The target is the S23 ribosomal protein from Coriobacteriia.

Target sequence: MRTVAVDWIYMSGVLARNRTLSQFEFYRNAIAIRVEVNRLMAKDKVCPKAFRLLNGVPTVETARSIVYNINRADHFYPNTSANVIERRKYITLAIADCDQLLQDMQCLIAMDVTSNVNVFERVTLMIDREIELLKGYRKSVKLTGAQTPEQRLAALEEEIERLRSV

Starting minibinder sequence: MSPEERQAAKDAADAIAAVREINRRFMEAKGRGMTYKEFIFSVDVDAFLREPSFAPMSPEAKRTFRRAMREVKRGLRQ

Backbone model:
């Protein structure tokens, strides 16, 4: 088996098929945070079973929500002002999830049920980095490209309808 | 997603929101010098679930929240 050449060709084809979010550090880091949070909440020394429903489950859900909101933002291609607003909204919600996740862990520490609070150090650094990456991503979201007159009219009509639907 | 799955997801989200409010109130109580055990046993669960934010929760969501509080109380007594 030709490992290097075959693997490169195979990876090129598979990665091209899956190139959108998986190429971005903010997405890979969000996934890594979710994995680490799930690993930590599964440990009895971190989140004893009695606290699973009150603390463990909400903490895991907050980490899932980061990834959820990033995927939602990705579905709003910024070719209209409405889509720029929606994309930026979901990025902001992902940042809020990161802040909530820090609060969830601060709560666990304050409960004094975690035997070694240093276990949160790595994931806290990952979350701080994620907030930085997401703020940069949000800042980068801008209305793209020149549009044809037909595309411009359609975008304006869509935005007018969105504003009326309040 | 089926209507049943949509309702289950809403119930889970509502129970998590109630749990997060309990945790937020603990952080305030901790700031006033209360231990986690003292705080948890001070919570009037029935009064809490009658508050406007939580009264609309479905019976299933409320059962999930009550179970979470009961399990914590049991663990803290050991």
């Amino acid at each position: 088996m030709r490992t290097v050449a075959v693997d490169w060709i195979y990876m090129s084809g598979v990665l091209a098929r899956n190139r959108t979010l998986s190429q971005f550090e903010f997405y890979r880091n969000a996934i890594a945070i979710r994995v680490e949070v799930n690993r930590l909440m599964a440990k009895d020394k971190v989140c004893p079973k009695a606290f699973r429903l009150l603390n463990g489950v909400p903490t895991v859900e907050t980490a899932r929500s980061i990834v959820y909101n990033i995927n939602r933002a990705d579905h709003f291609y910024p070719n209209t002002s409405a889509n720029v607003i929606e994309r930026r909204k979901y990025i902001t919600l992902a940042i809020a999830d990161c802040d909530q996740l820090l609060q969830d862990m601060q709560c666990l520490i304050a409960m004094d049920v975690t035997s070694n609070v240093n276990v949160f150090e790595r994931v806290t650094l990952m979350i701080d980095r994620e907030i930085e990456l997401l703020k940069g991503y949000r800042k980068s979201v801008k209305l793209t490209g020149a549009q044809t007159p037909e595309q411009r009219l359609a975008a304006l009509e869509e935005e007018i309808e969105r504003l009326r639907s309040v | 997603m089926s209507p049943e799955e949509r309702q289950a997801a809403k119930d889970a989200a509502d129970a998590i929101a109630a749990v997060r409010e309990i945790n937020r109130r603990f952080m305030e109580a901790k700031g006033r010098g209360m231990t986690y055990k003292e705080f948890i046993f001070s919570v009037d669960v029935d009064a809490f679930l009658r508050e406007p934010s939580f009264a609309p929760m479905s019976p299933e969501a409320k059962r999930t929240f009550r179970r979470a509080m009961r399990e914590v109380k049991r663990g803290l007594r050991q």

All structures and binding effects described here are computed predictions, not experimental findings.

The first step applies R20F+F26Y+K30R to helix 1 of the binder. R20 hydrogen-bonds to the target's T62 and P58 backbone, F26 rests against target C107, A110 and M111, and K30 only grazes A110. With these mutations installed, the design is predicted to be a far inferior binder, and the starting sequence remains the current lead. No reliable bound arrangement emerges. A phenyl ring cannot supply arginine's side-chain hydrogen bonds, which may contribute, but the effects of the three mutations cannot be separated.

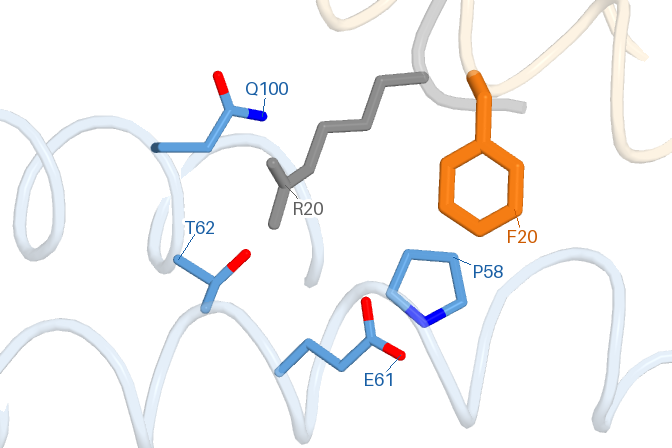
R20F is shown near target P58, E61, T62 and Q100, with the old side chain in gray, the new one in orange and target residues in blue. The close-ups each come from a single predicted structure, whose polar contacts are dashed; a bond that most other predictions lack is treated as absent in the text.

The second step makes I40L in helix 2, where the isoleucine just reaches target L54. Versus the current lead, I40L is predicted to bind worse, and it is set aside. Leucine makes the same marginal contact, but binder N23 loses its hydrogen bonds to target N55 and the L54 backbone. Moving the side chain's branch point may disturb the local packing that positions helix 1.

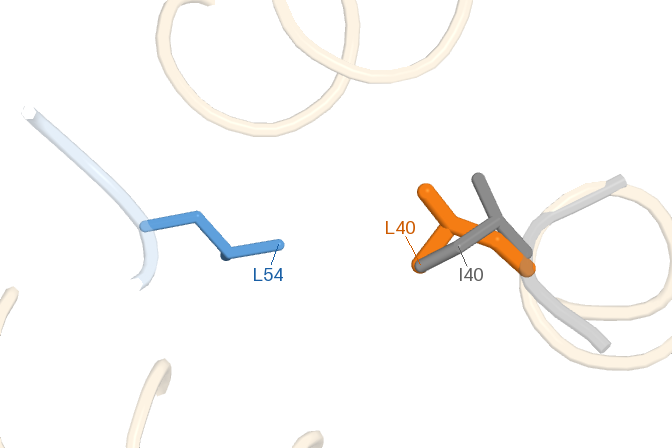
I40L is shown beside target L54.

The third step, Y36W, enlarges a helix 2 ring that lies against target F51 and M111. Should Y36W be adopted, the target is expected to be held more tightly, and this variant becomes the current lead. Tryptophan keeps both contacts and also reaches target L54, as binder I22 and N23 now do through side-chain packing. Fuller burial of that leucine plausibly outweighs the loss of the hydrogen bond from N23 to target N55 and of the contact between binder L76 and target F51.

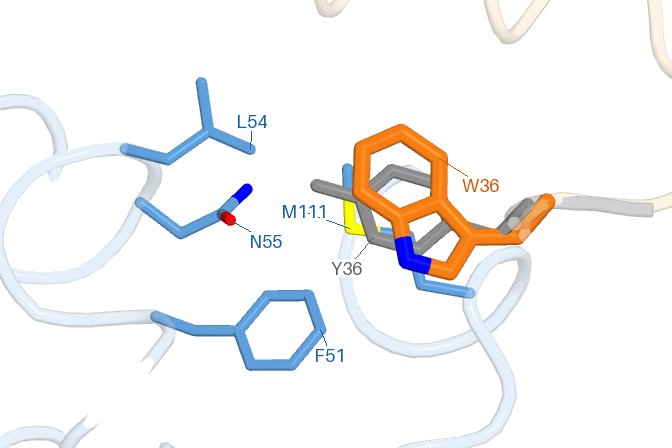
Y36W is shown among target F51, L54, N55 and M111.

The fourth step introduces V19F in helix 1, replacing a valine that nestles against target L54 and P58. According to the prediction, the V19F variant binds far worse than the current lead, and it is dropped. The binder can no longer be placed on the target with confidence. The likely difficulty is steric, since a space that suits valine may have no room for a rigid phenyl ring.

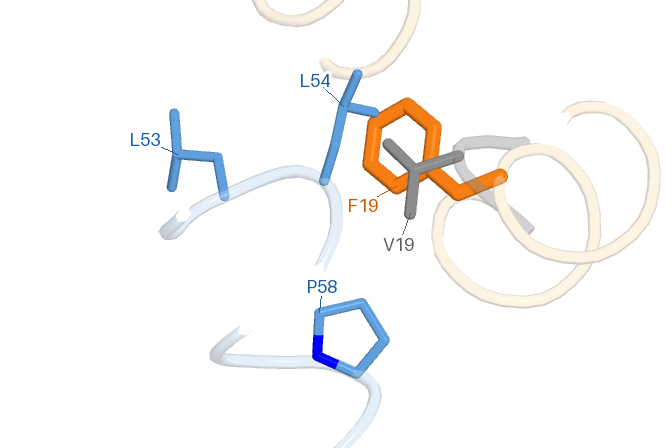
V19F is shown with target L53, L54 and P58.

The fifth step combines R20L+F26W+W36A. In the current lead, R20 contacts target P58, hydrogen-bonds to its backbone and to T62, and forms a salt bridge with D104. Binder F26 meets target A110 and M111, while W36 covers target F51, L54 and M111. Where these mutations are made, predicted affinity falls steeply, so none is kept. The complex has no dependable geometry. Removing a polar anchor, enlarging one ring and deleting another could each do harm, and their shares are unknown.

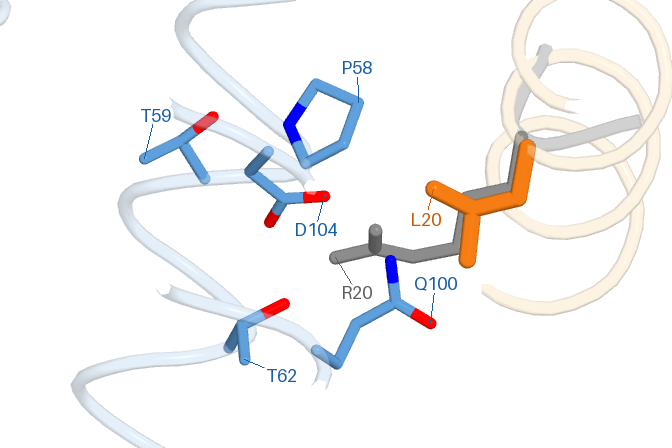
R20L is overlaid on the earlier design's pose, with target P58, T59, T62, Q100 and D104.

The sixth step, E60R, reverses a charge in helix 4 at a position with no persistent target contact. Swapping in E60R is expected to leave a much weaker binder, and the glutamate stays. The arginine likewise finds no lasting partner on the target, and binder N23 ceases to pack against target L54. That small change hardly explains so large an effect, although altered electrostatics within the binder could play a part.

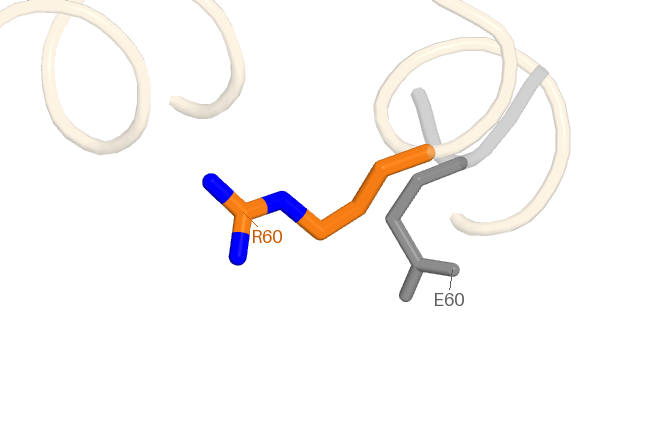
E60R is shown with no target residue near enough to draw.

The seventh step makes E71G farther along helix 4, where the glutamate brushes target A50 and L53. With E71G installed, the design is modelled as a far poorer binder than the current lead and is discarded. Its position on the target becomes uncertain. Glycine's flexibility may loosen the helix, or the lost negative charge may matter more than the faint contacts suggest.

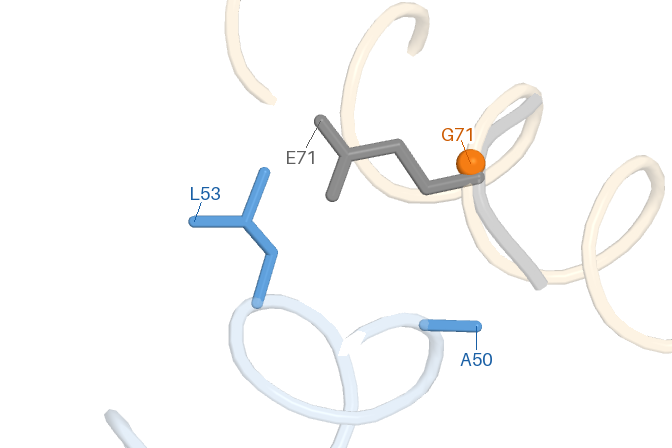
E71G is overlaid on the earlier design's pose beside target A50 and L53.

The eighth step, E71P, replaces the same glutamate at the fringe of target A50 and L53. Versus the current lead, E71P is computed to bind far worse and is not retained. No convincing complex is obtained. Proline lacks the backbone amide hydrogen that a helix uses, so distortion of helix 4 is a reasonable suspicion, alongside the loss of charge.

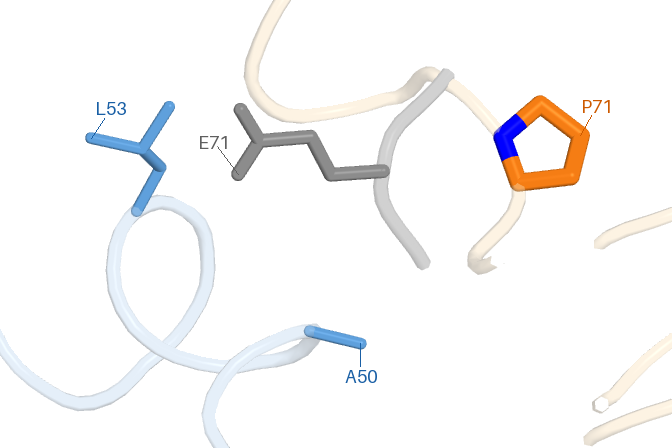
E71P is superimposed on the earlier design's pose, with target A50 and L53.

The ninth step tries E71N, putting a shorter, neutral amide where the glutamate skims target A50 and L53. Should E71N be adopted, the target is predicted to be held far more weakly, so the current lead stands. The binding mode is again unresolved. Polarity alone appears insufficient, perhaps because asparagine is both uncharged and a poorer helix former than glutamate.

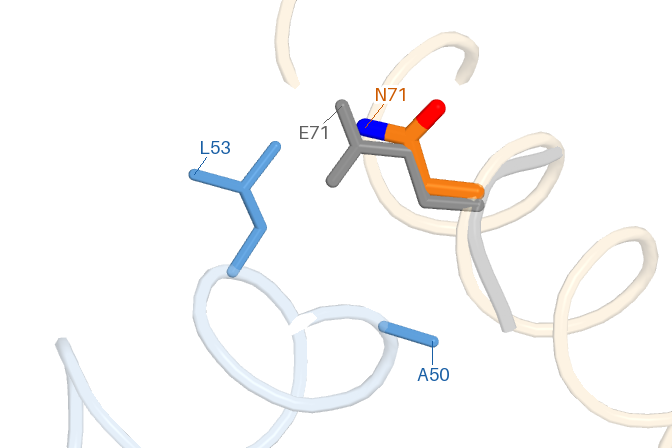
E71N is placed on the earlier design's pose next to target A50 and L53.

The tenth step, V19L, returns to the helix 1 valine seated on target L54 and P58. According to the prediction, this variant binds much less well than the current lead, and valine is retained. Leucine still touches L54 but loses P58. Taken with V19F, this suggests that the site depends on valine's compact shape and that extra hydrophobic bulk spoils the fit.

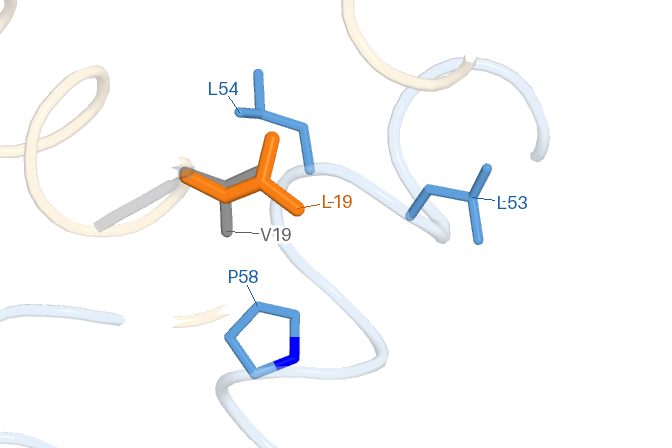
V19L is shown against target L53, L54 and P58.

The eleventh step joins R20H+K30R+E71N. Beforehand, binder R20 engages target P58, T62 and D104, binder K30 leans on target A110, and binder E71 lightly touches target A50 and L53. Where these mutations are made, computed affinity drops sharply, and the current lead is unchanged. No trustworthy contacts can be assigned. E71N alone is already very damaging in the predictions, so the result says little about either accompanying mutation.

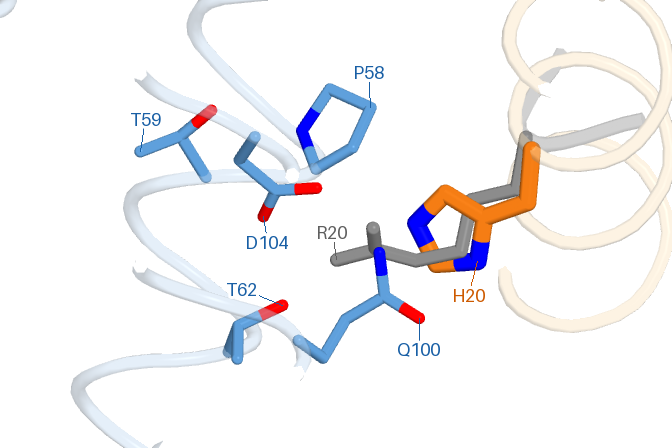
R20H is superimposed on the earlier design's pose among target P58, T59, T62, Q100 and D104.

The twelfth step makes M27Y in helix 1, where methionine lies across target C107 and A110. Swapping in M27Y is predicted to give a far weaker binder, and it is not carried forward. The variant has no well-defined placement on the target. A flexible methionine can probably mold itself to these small residues on the target helix in a way that a broad, rigid tyrosine cannot.

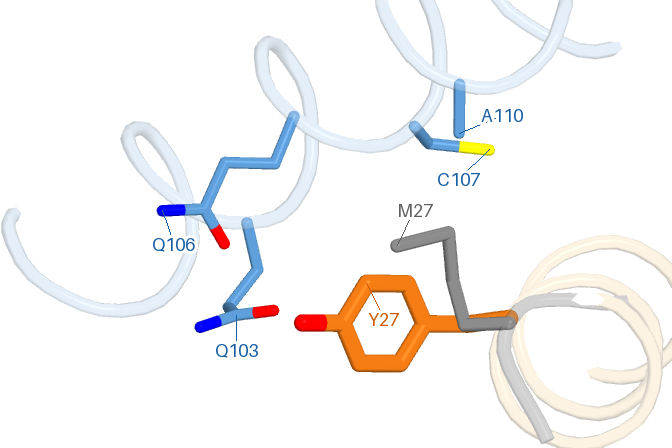
M27Y is shown with target Q103, Q106, C107 and A110.

The thirteenth step, E71T, puts a small hydroxyl-bearing residue in place of the glutamate bordering target A50 and L53. With E71T installed, the design is expected to be a greatly inferior binder, so E71 remains. A credible bound structure is again lacking. Glycine, proline, asparagine and threonine all remove the charge and all favor helices less than glutamate does, leaving both explanations open.

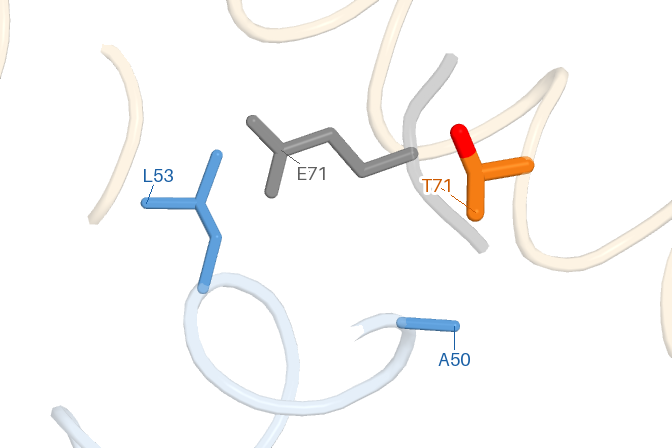
E71T is laid over the earlier design's pose near target A50 and L53.

The fourteenth step combines W36Y+F54Y+V72A. Binder W36 contacts target F51, L54 and M111, binder F54 occupies a loop without sustained target contact, and binder V72 in helix 4 meets target F51 and L54. Versus the current lead, the combination is predicted to bind better, and all three mutations are carried forward.

Y36 keeps target F51 and M111, and A72 keeps F51, but both give up L54, and binder I22 and N23 also stop packing on it. In exchange, binder A68 reaches target L54, binder M27 reaches target Q106, and binder K30 hydrogen-bonds to the target's A110 backbone. The smaller side chains may let the helices settle differently, although no single mutation can be credited.

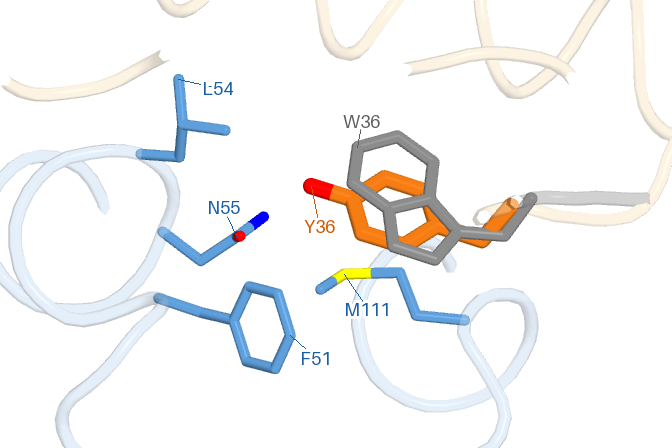
W36Y is shown among target F51, L54, N55 and M111.

The fifteenth step, Y36H, exchanges the restored tyrosine on target F51 and M111 for a smaller ring. Should Y36H be adopted, the target is predicted to be held more tightly, making this variant the current lead. Histidine preserves both contacts. Binder I22 regains target L54 and binder F26 gains target C107, while binder A68 and M69 release L54.

Both tryptophan and histidine thus improve on tyrosine, in different backgrounds, so size alone is no explanation. The ring at this position may instead influence how helix 1 sits, since both mutations bring I22 onto target L54.

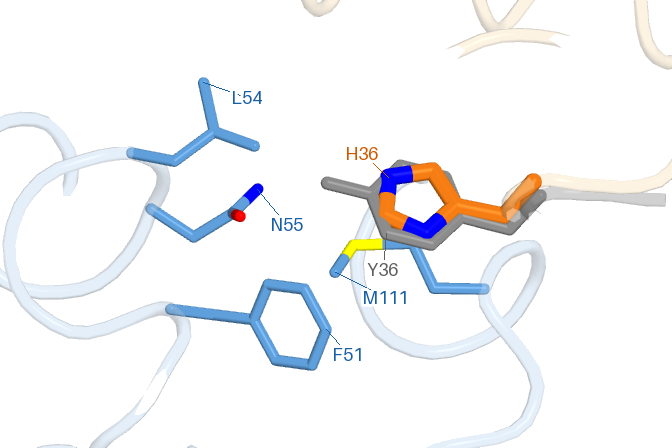
Y36H is shown with target F51, L54, N55 and M111.

The sixteenth step makes R20Y, replacing the arginine that hydrogen-bonds to the target's T62 and P58 backbone. Where R20Y is made, modelled affinity falls far below that of the current lead, and arginine is kept. Tyrosine retains those hydrogen bonds, adds another to target D104 and packs against P58, Q100 and D104.

Elsewhere, however, binder I16 loses target V57, binder I22 loses target L54, and a backbone hydrogen bond between binder A72 and target A50 disappears. Accommodating the ring may shift the whole binder, so that a richer local interaction comes at the expense of the wider fit.

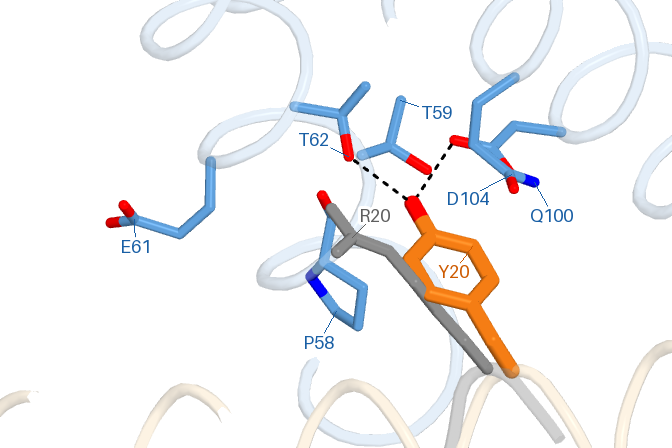
R20Y is shown amid target P58, T59, E61, T62, Q100 and D104.

The seventeenth step, K30Q, alters a helix 1 lysine that now rests on target A110, hydrogen-bonds to its backbone and forms a salt bridge with target D112. Swapping in K30Q is expected to leave about as good a binder, and the current lead is not replaced. Glutamine keeps only the packing against A110. The lysine's polar interactions appear to add little net benefit, as often happens where water competes for the same groups.

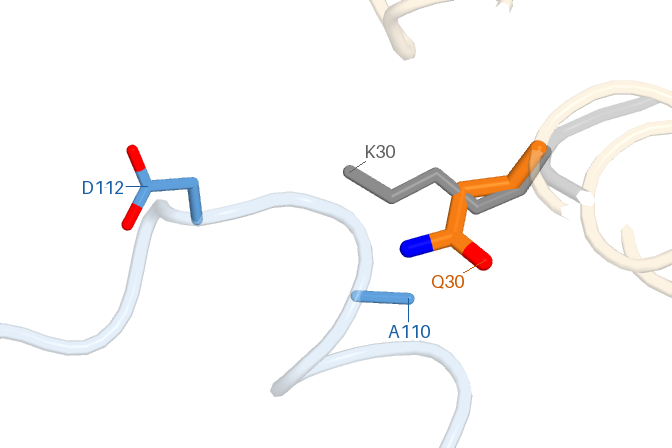
K30Q is shown beside target A110 and D112.

The best design overall carries Y36H+F54Y+V72A. It is predicted to bind far better than the starting design, and its interface is modelled with confidence.

Final sequence: MSPEERQAAKDAADAIAAVREINRRFMEAKGRGMTHKEFIFSVDVDAFLREPSYAPMSPEAKRTFRRAMREAKRGLRQ

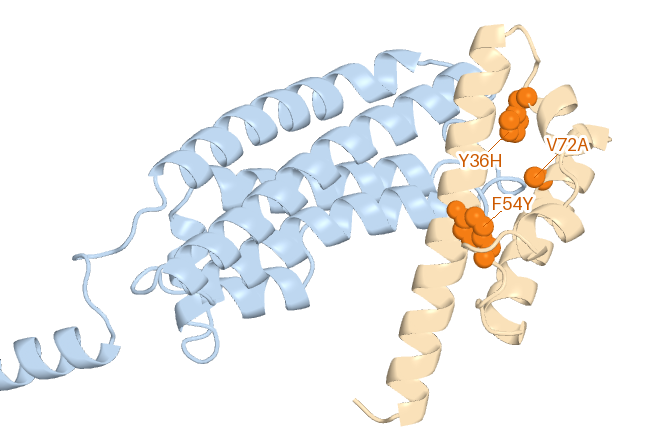
The whole final complex is shown with the target in pale blue, the binder in pale orange and the side chains that differ from the start as orange spheres.

For this target, the predictions favor a closely fitted, largely nonpolar face on binder helix 1. Binder I16 covers target V57, P58 and E61, a compact V19 fits against target L54 and P58, and I22 adds to the cover on L54. The binder's aromatic F26 and flexible M27 together span target Q106, C107, A110 and M111. Hydrogen bonds come from binder R20 to target T62 and the P58 backbone, and from binder N23 to the target's L54 backbone. Binder position 30 accepts lysine or glutamine.

Around target F51, the predictions favor a flat ring at binder position 36 that also meets target M111, with histidine preferred to tyrosine in the final background. Helix 4 completes the patch, with binder A72 and L76 on F51 and binder R67 and A68 on target L53. The binder's A72 and Y54 are supported only as part of a combination.

The predictions argue against larger side chains at binder position 19, tyrosine at 20 or 27, and leucine at 40. They also favor keeping the helix 4 glutamates E60 and E71, whose scant contact with the target does not make them safe to change.